A phenylalanine on a helix of the target is the landmark of this site, with three side chains of the starting binder gathered around it. The target is a co-chaperone DjlA N-terminal domain-containing protein from Spirosoma (possibly a single domain of it), and the design is a 93-residue minibinder.

Target sequence: MAVQDLYMGLGALAYAVAKADGQLHSAESRAIRELLEAEPFGDVARCAFTLKEFHNDSPEEAYQFALRYFEANKRFLDRQRKFHFLRIAHTIADSHNDISDCERALLDRLKADLETL

Starting binder: DEDIKEEFALEIINNLDLDKFLEELKDKFESEEEYEEFVDETKEAFKAFLVFLRTGFGGGEIRRRFRRNRSLLRRLLRFFLFSQLDRYRRRRQ

All structures and binding effects here are computed, and only experiments could confirm them. Every swap is made in the binder and judged against the baseline, meaning the best design so far.

Round 1 is Arg65Tyr, in helix 4. The arginine forms salt bridges with target Glu37 and Asp43, while sitting near the like charge of target Arg46. Predicted affinity falls sharply. Tyrosine hydrogen-bonds to Asp43 but cannot pair charges with either acid, which probably costs more than any relief from repulsion.

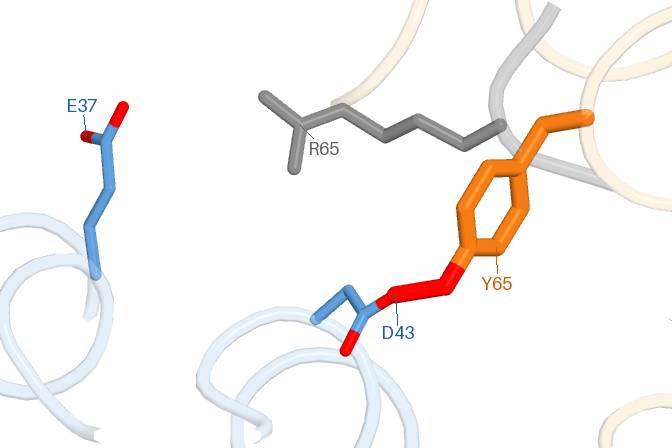
Arg65Tyr beside target Glu37 and Asp43, with the old side chain gray, the new one orange and the target's residues blue. Only one of the repeated predictions is pictured each time, with dashes for its possible hydrogen bonds; the text counts only contacts that most of the models share.

Round 2, Phe57Gly, changes a loop residue lying against target Arg46 and Cys47. The design ranks worse. Glycine only grazes Arg46, so the likely cost is lost nonpolar contact, perhaps along with a floppier loop.

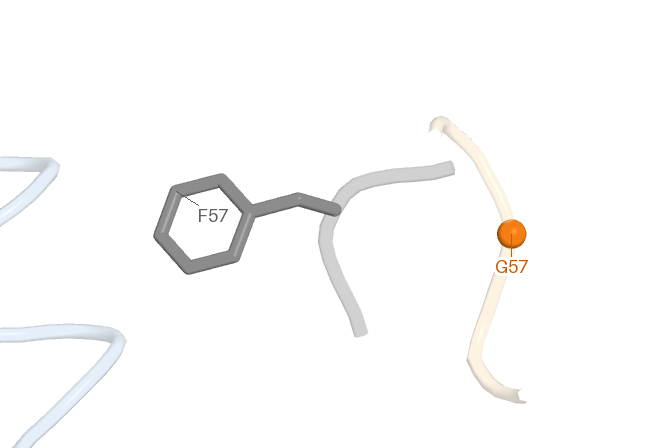
Phe57Gly, with the old binder laid onto the new pose.

Round 3 combines Phe49Ser/Leu72Trp/Phe80Tyr. Binder Phe49 touches target Thr50, Leu51 and the landmark Phe54; Leu72 meets target Asp43 and Val44; and Phe80 meets target Leu51 and His55. Predicted binding is greatly reduced. The binder can no longer be placed reliably, so there are no new contacts to interpret, and no single swap can be blamed.

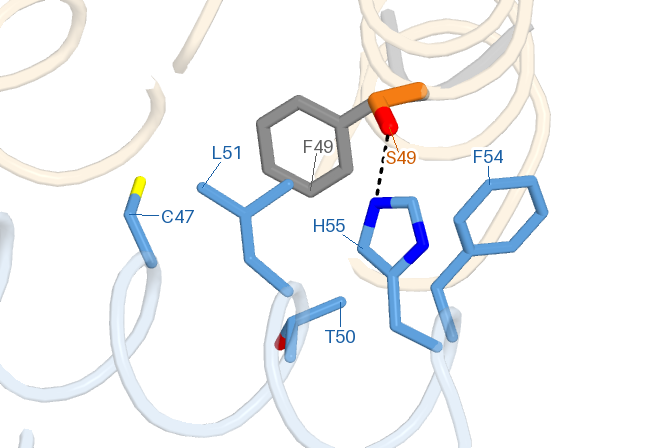
Phe49Ser with target Cys47, Thr50, Leu51, Phe54 and His55.

Round 4 is Ala45Glu, in helix 3, where the alanine just brushes target Phe54. Predicted affinity rises, and this becomes the baseline. The glutamate is equally marginal, so its own contacts do not explain the gain. Elsewhere, binder Asn69 picks up a hydrogen bond to target Gln4, while salt bridges to target Asp43 and Asp57 disappear.

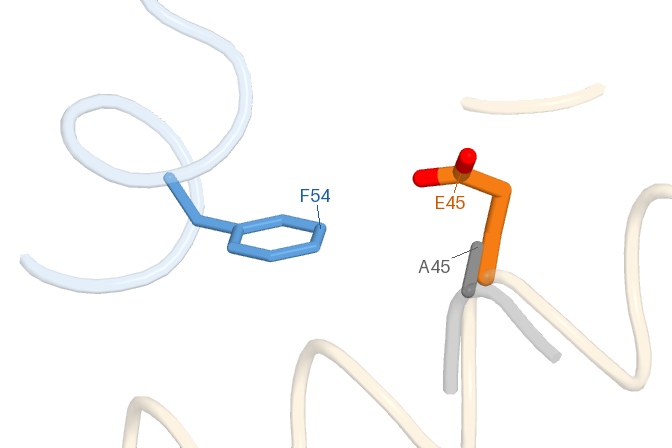
Ala45Glu next to target Phe54.

Round 5 tries Phe80Met in helix 5, replacing the ring that rests on target Leu51 and His55. The swap is predicted to impair binding severely. Methionine reaches the same residues, but other contacts lapse, including the hydrogen bond from binder Ser83 to His55. A flexible chain probably braces this patch less well than a flat, rigid ring.

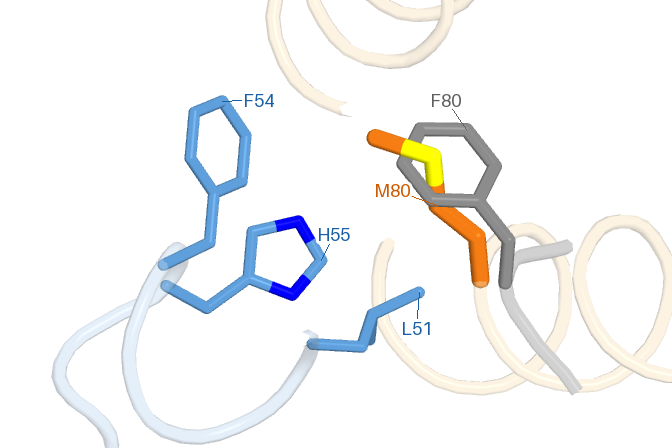
Phe80Met with target Leu51, Phe54 and His55.

Round 6 is Phe82Leu, at a ring that touches target Phe65 and Tyr69 in the baseline. Predicted binding is improved, and the swap is carried forward with Ala45Glu. Leucine keeps both aromatic partners, while binder Phe80 gains target Phe54, and binder Ser83 and the Gly56 backbone gain hydrogen bonds to target Lys52 and Arg46, respectively. The smaller hydrophobe may let the binder settle closer.

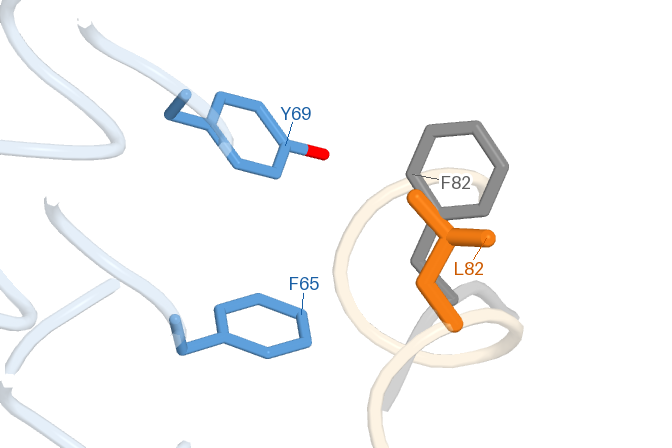
Phe82Leu against target Phe65 and Tyr69.

In round 7, Asp86Trp replaces an acid that contacts target Phe65 and pairs with target Arg68. The design ranks far worse. Tryptophan spreads over target Gln64, Phe65 and Arg68, but the salt bridge is gone. Extra surface seems a poor trade for that charge pair, and the bulk may also unsettle other contacts.

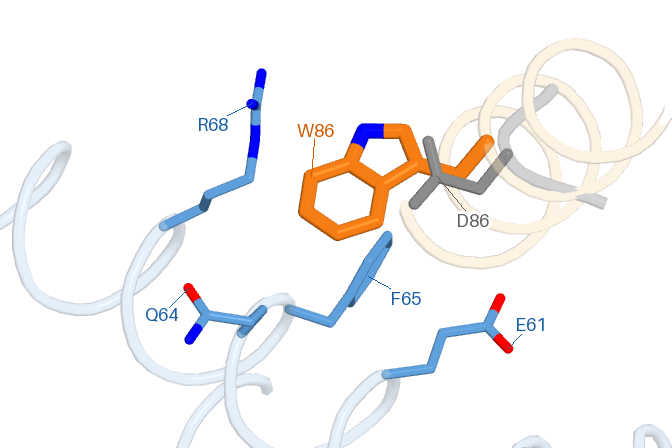
Asp86Trp among target Glu61, Gln64, Phe65 and Arg68.

Round 8 is Arg90Lys, where the arginine bridges target Asp57 and Glu61. Predicted binding is essentially unchanged, and the baseline keeps arginine. Lysine holds only the salt bridge to Glu61, suggesting that a positive charge near these acids matters more than the group carrying it.

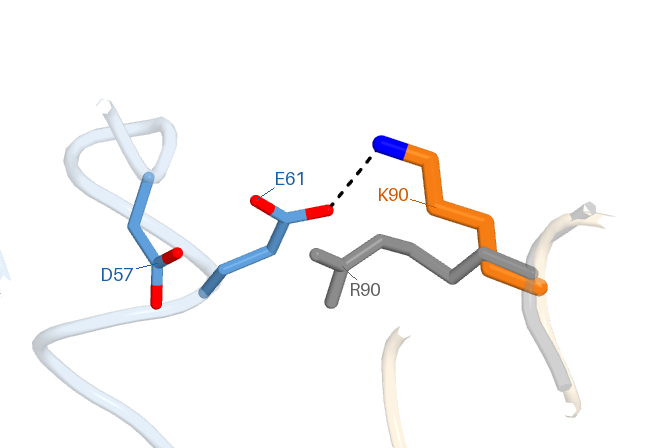
Arg90Lys facing target Asp57 and Glu61.

Round 9 brings Gly56Pro/Leu76Met/Ser83Asp. The glycine backbone hydrogen-bonds to target Arg46, the leucine touches target Met8 and Cys47, and the serine hydrogen-bonds to target Lys52 and His55 beside Phe65. Predicted affinity falls steeply. Methionine keeps the leucine's partners, but proline loses the backbone bond and neighboring binder Phe57 leaves Arg46 and Cys47. Aspartate gains a salt bridge to Lys52 while sitting near the like charge of target Asp57. A distorted loop or repulsion could be responsible, but the swaps are not tested separately.

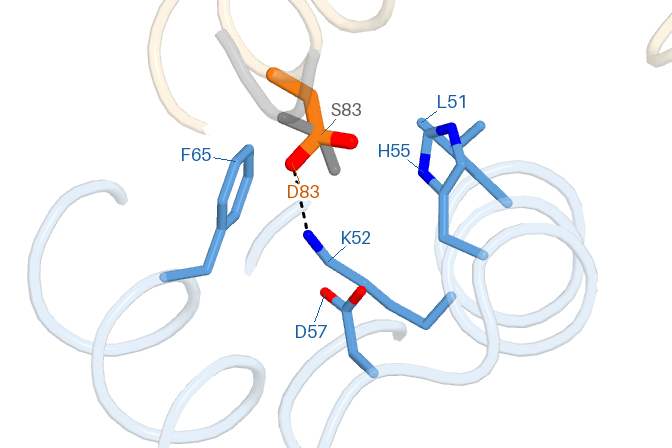
Ser83Asp with target Leu51, Lys52, His55, Asp57 and Phe65.

Round 10 is Leu53Met/Phe79Trp/Arg87Phe. The leucine contacts target Cys47 and Thr50, and the arginine lies along target His55. The phenylalanine occupies a pocket of target Met8, Ala48, Leu51, Lys52, Phe65 and Tyr69. This combination ranks much worse. Methionine and tryptophan retain the old partners, while the new Phe87 finds no lasting contact. An overfilled pocket and the lost contact with His55 are both plausible causes.

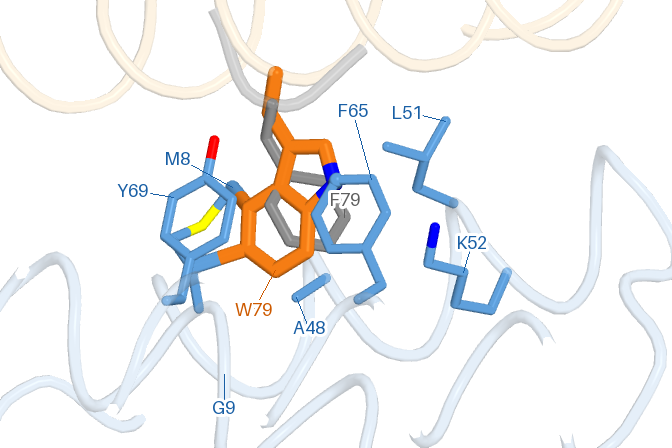
Phe79Trp surrounded by target Met8, Ala48, Leu51, Lys52, Phe65 and Tyr69.

Round 11 makes Leu72Arg, at a leucine now touching target Asp43, Val44 and Cys47. Predicted binding is strongly reduced. Arginine forms a salt bridge with Asp43 but gives up Cys47, and binder Leu76 and Phe80 lose target Met8 and Phe54, respectively. The new ion pair apparently cannot pay for the packing that the longer chain disturbs.

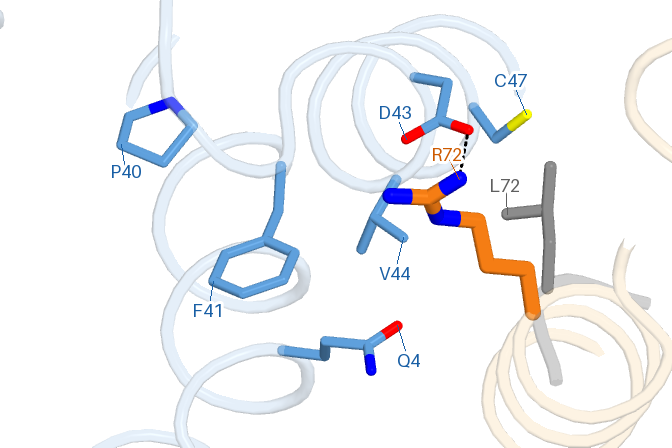
Leu72Arg near target Gln4, Asp43, Val44 and Cys47.

Round 12 is Ala48Glu, where the binder's alanine sits against target Phe54. The design ranks about the same, so alanine stays. Glutamate keeps that contact, presumably through its nonpolar stem, with the charge left in solvent.

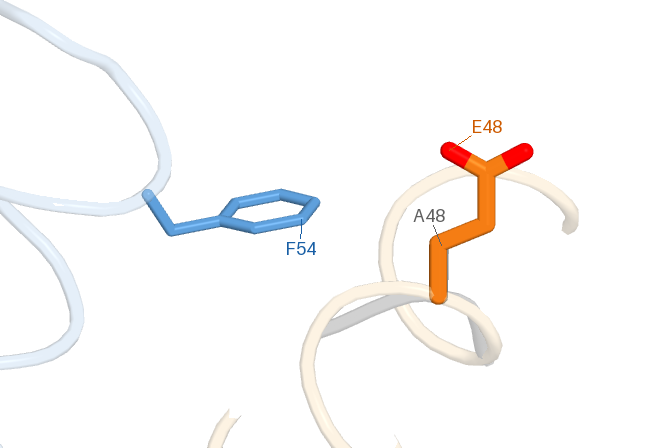
Ala48Glu beside target Phe54.

Round 13, Phe79Val, changes the ring that spans the target pocket from Met8 and Ala48 to Phe65 and Tyr69. Predicted affinity falls a long way. Valine keeps target Met8 and Ala48 but loses Leu51, Lys52 and both aromatics, and the binder shifts so that it meets target Val44 and Cys47 instead. The phenylalanine thus appears to anchor the pose, with valine too short to fill its place.

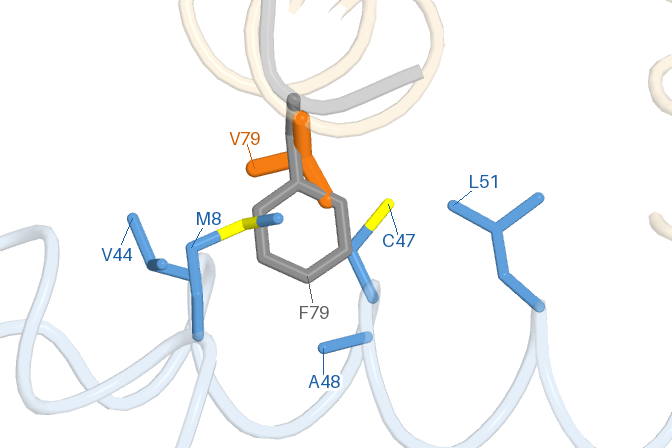
Phe79Val with target Met8, Val44, Cys47, Ala48 and Leu51, the old binder laid onto the new pose.

Round 14 is Leu72Phe, again at the leucine on target Asp43, Val44 and Cys47. It is predicted to impair binding heavily. The ring keeps these partners, but binder Asn69 loses target Gln4 and binder Phe80 loses target Phe54, just as with arginine. Size is the likely common problem, which would also fit the tryptophan in round 3.

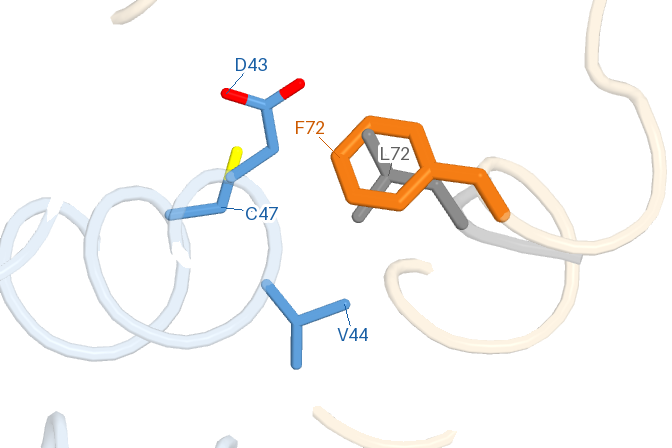
Leu72Phe against target Asp43, Val44 and Cys47.

Round 15 combines Glu45Asp/Gly56Val/Ile62Glu. The glutamate skims target Phe54, the glycine backbone bonds to target Arg46, and the isoleucine scarcely reaches target Cys47. Predicted affinity rises, and all three swaps enter the baseline. Aspartate remains peripheral, valine trades the backbone bond for contact with target Arg33, and the new Glu62 forms a salt bridge with Arg46. Binder Phe66 takes over Cys47 from Phe57, and binder Arg65 no longer sits near Arg46, though it loses target Glu37. Better charge matching around Arg46 is a reasonable explanation, but the credit belongs to the set.

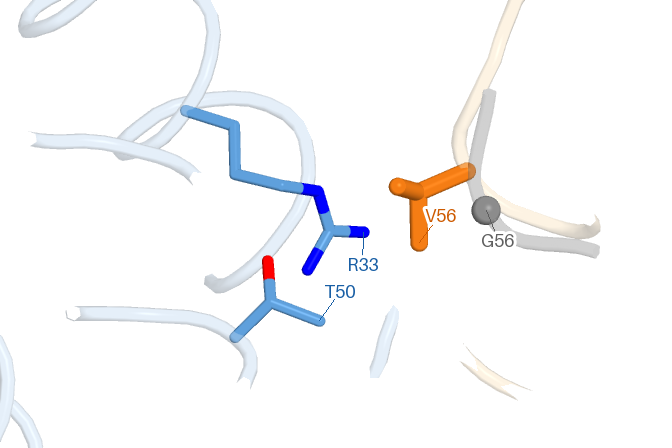
Gly56Val with target Arg33 and Thr50.

Round 16 is Arg87Ser, at the arginine lying along target His55. The result ranks far worse. Serine makes no consistent contact, and binder Arg90 loses its salt bridge to target Asp57. Since phenylalanine also fails to hold His55 in round 10, the position probably needs arginine's reach, and perhaps its charge.

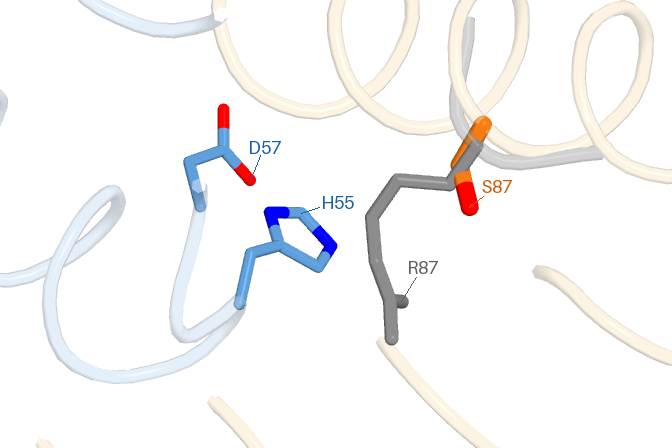
Arg87Ser near target His55 and Asp57.

Round 17 is Ala48Asp/Phe49Glu/Val56Gly. The alanine touches target Phe54, the phenylalanine covers target Thr50, Leu51 and Phe54, and the valine meets target Arg33. Predicted binding is sharply reduced. Aspartate hardly reaches Phe54, glutamate keeps only that ring, and glycine loses Arg33. Binder Leu53 and Phe57 also lose their former partners. Putting adjacent acids against a largely nonpolar patch is a likely cause, though no swap is isolated.

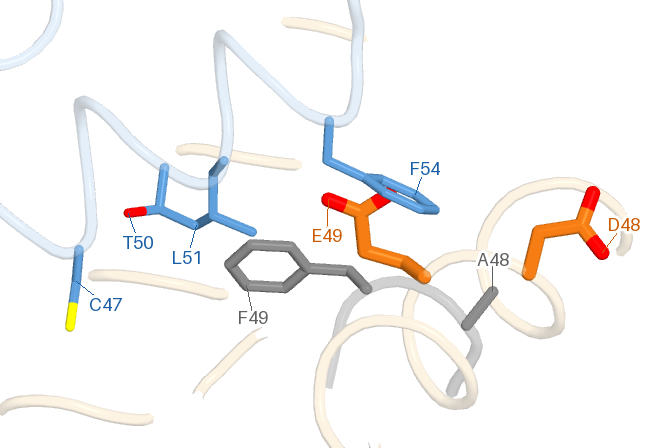
Phe49Glu and Ala48Asp with target Cys47, Thr50, Leu51 and Phe54.

The best design is the one from round 15. It carries Ala45Asp/Gly56Val/Ile62Glu/Phe82Leu and ranks far better than the starting binder.

Final binder: DEDIKEEFALEIINNLDLDKFLEELKDKFESEEEYEEFVDETKEDFKAFLVFLRTVFGGGEERRRFRRNRSLLRRLLRFFLLSQLDRYRRRRQ

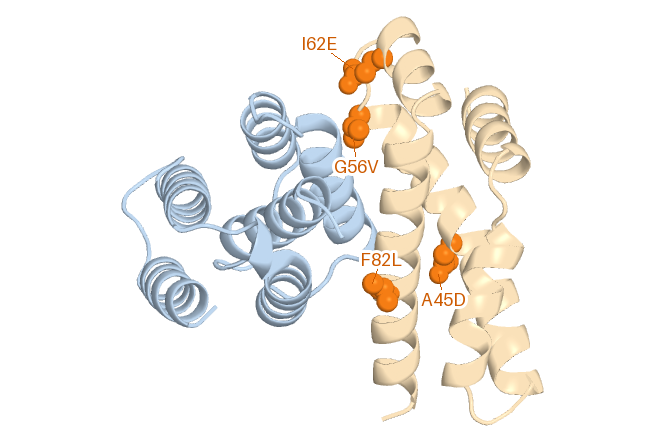
The whole final complex, with the target pale blue, the binder pale orange and the side chains that differ from the start as orange spheres.

For this target, the predictions favor a closely fitted hydrophobic center on binder helix 5. That means Phe79 in the pocket between target Met8, Leu51, Phe65 and Tyr69, Phe80 over target Leu51, Phe54 and His55, and leucines at binder positions 72 and 82. From helix 3, binder Phe49, Phe52 and Leu53 cover the stretch from target Cys47 to Phe54, although none is tested alone, and the following loop does better with Phe57 than with glycine.

Around that center, they favor complementary polar residues: an acid at binder position 86 for target Arg68, a positive charge at 90 for target Glu61, and arginine at 87 along target His55. Arginine is preferred to tyrosine at binder position 65, at least in the starting design. Binder Glu62 facing target Arg46 and Val56 on target Arg33 are supported as part of a set, and peripheral positions 45 and 48 accept glutamate.

The predictions argue against shrinking binder Phe79 or Arg87, replacing the Phe80 ring with a flexible chain, enlarging Leu72, or trading a salt bridge for aromatic bulk. Less certainly, they also disfavor tryptophan at binder position 79 and polar side chains at 49.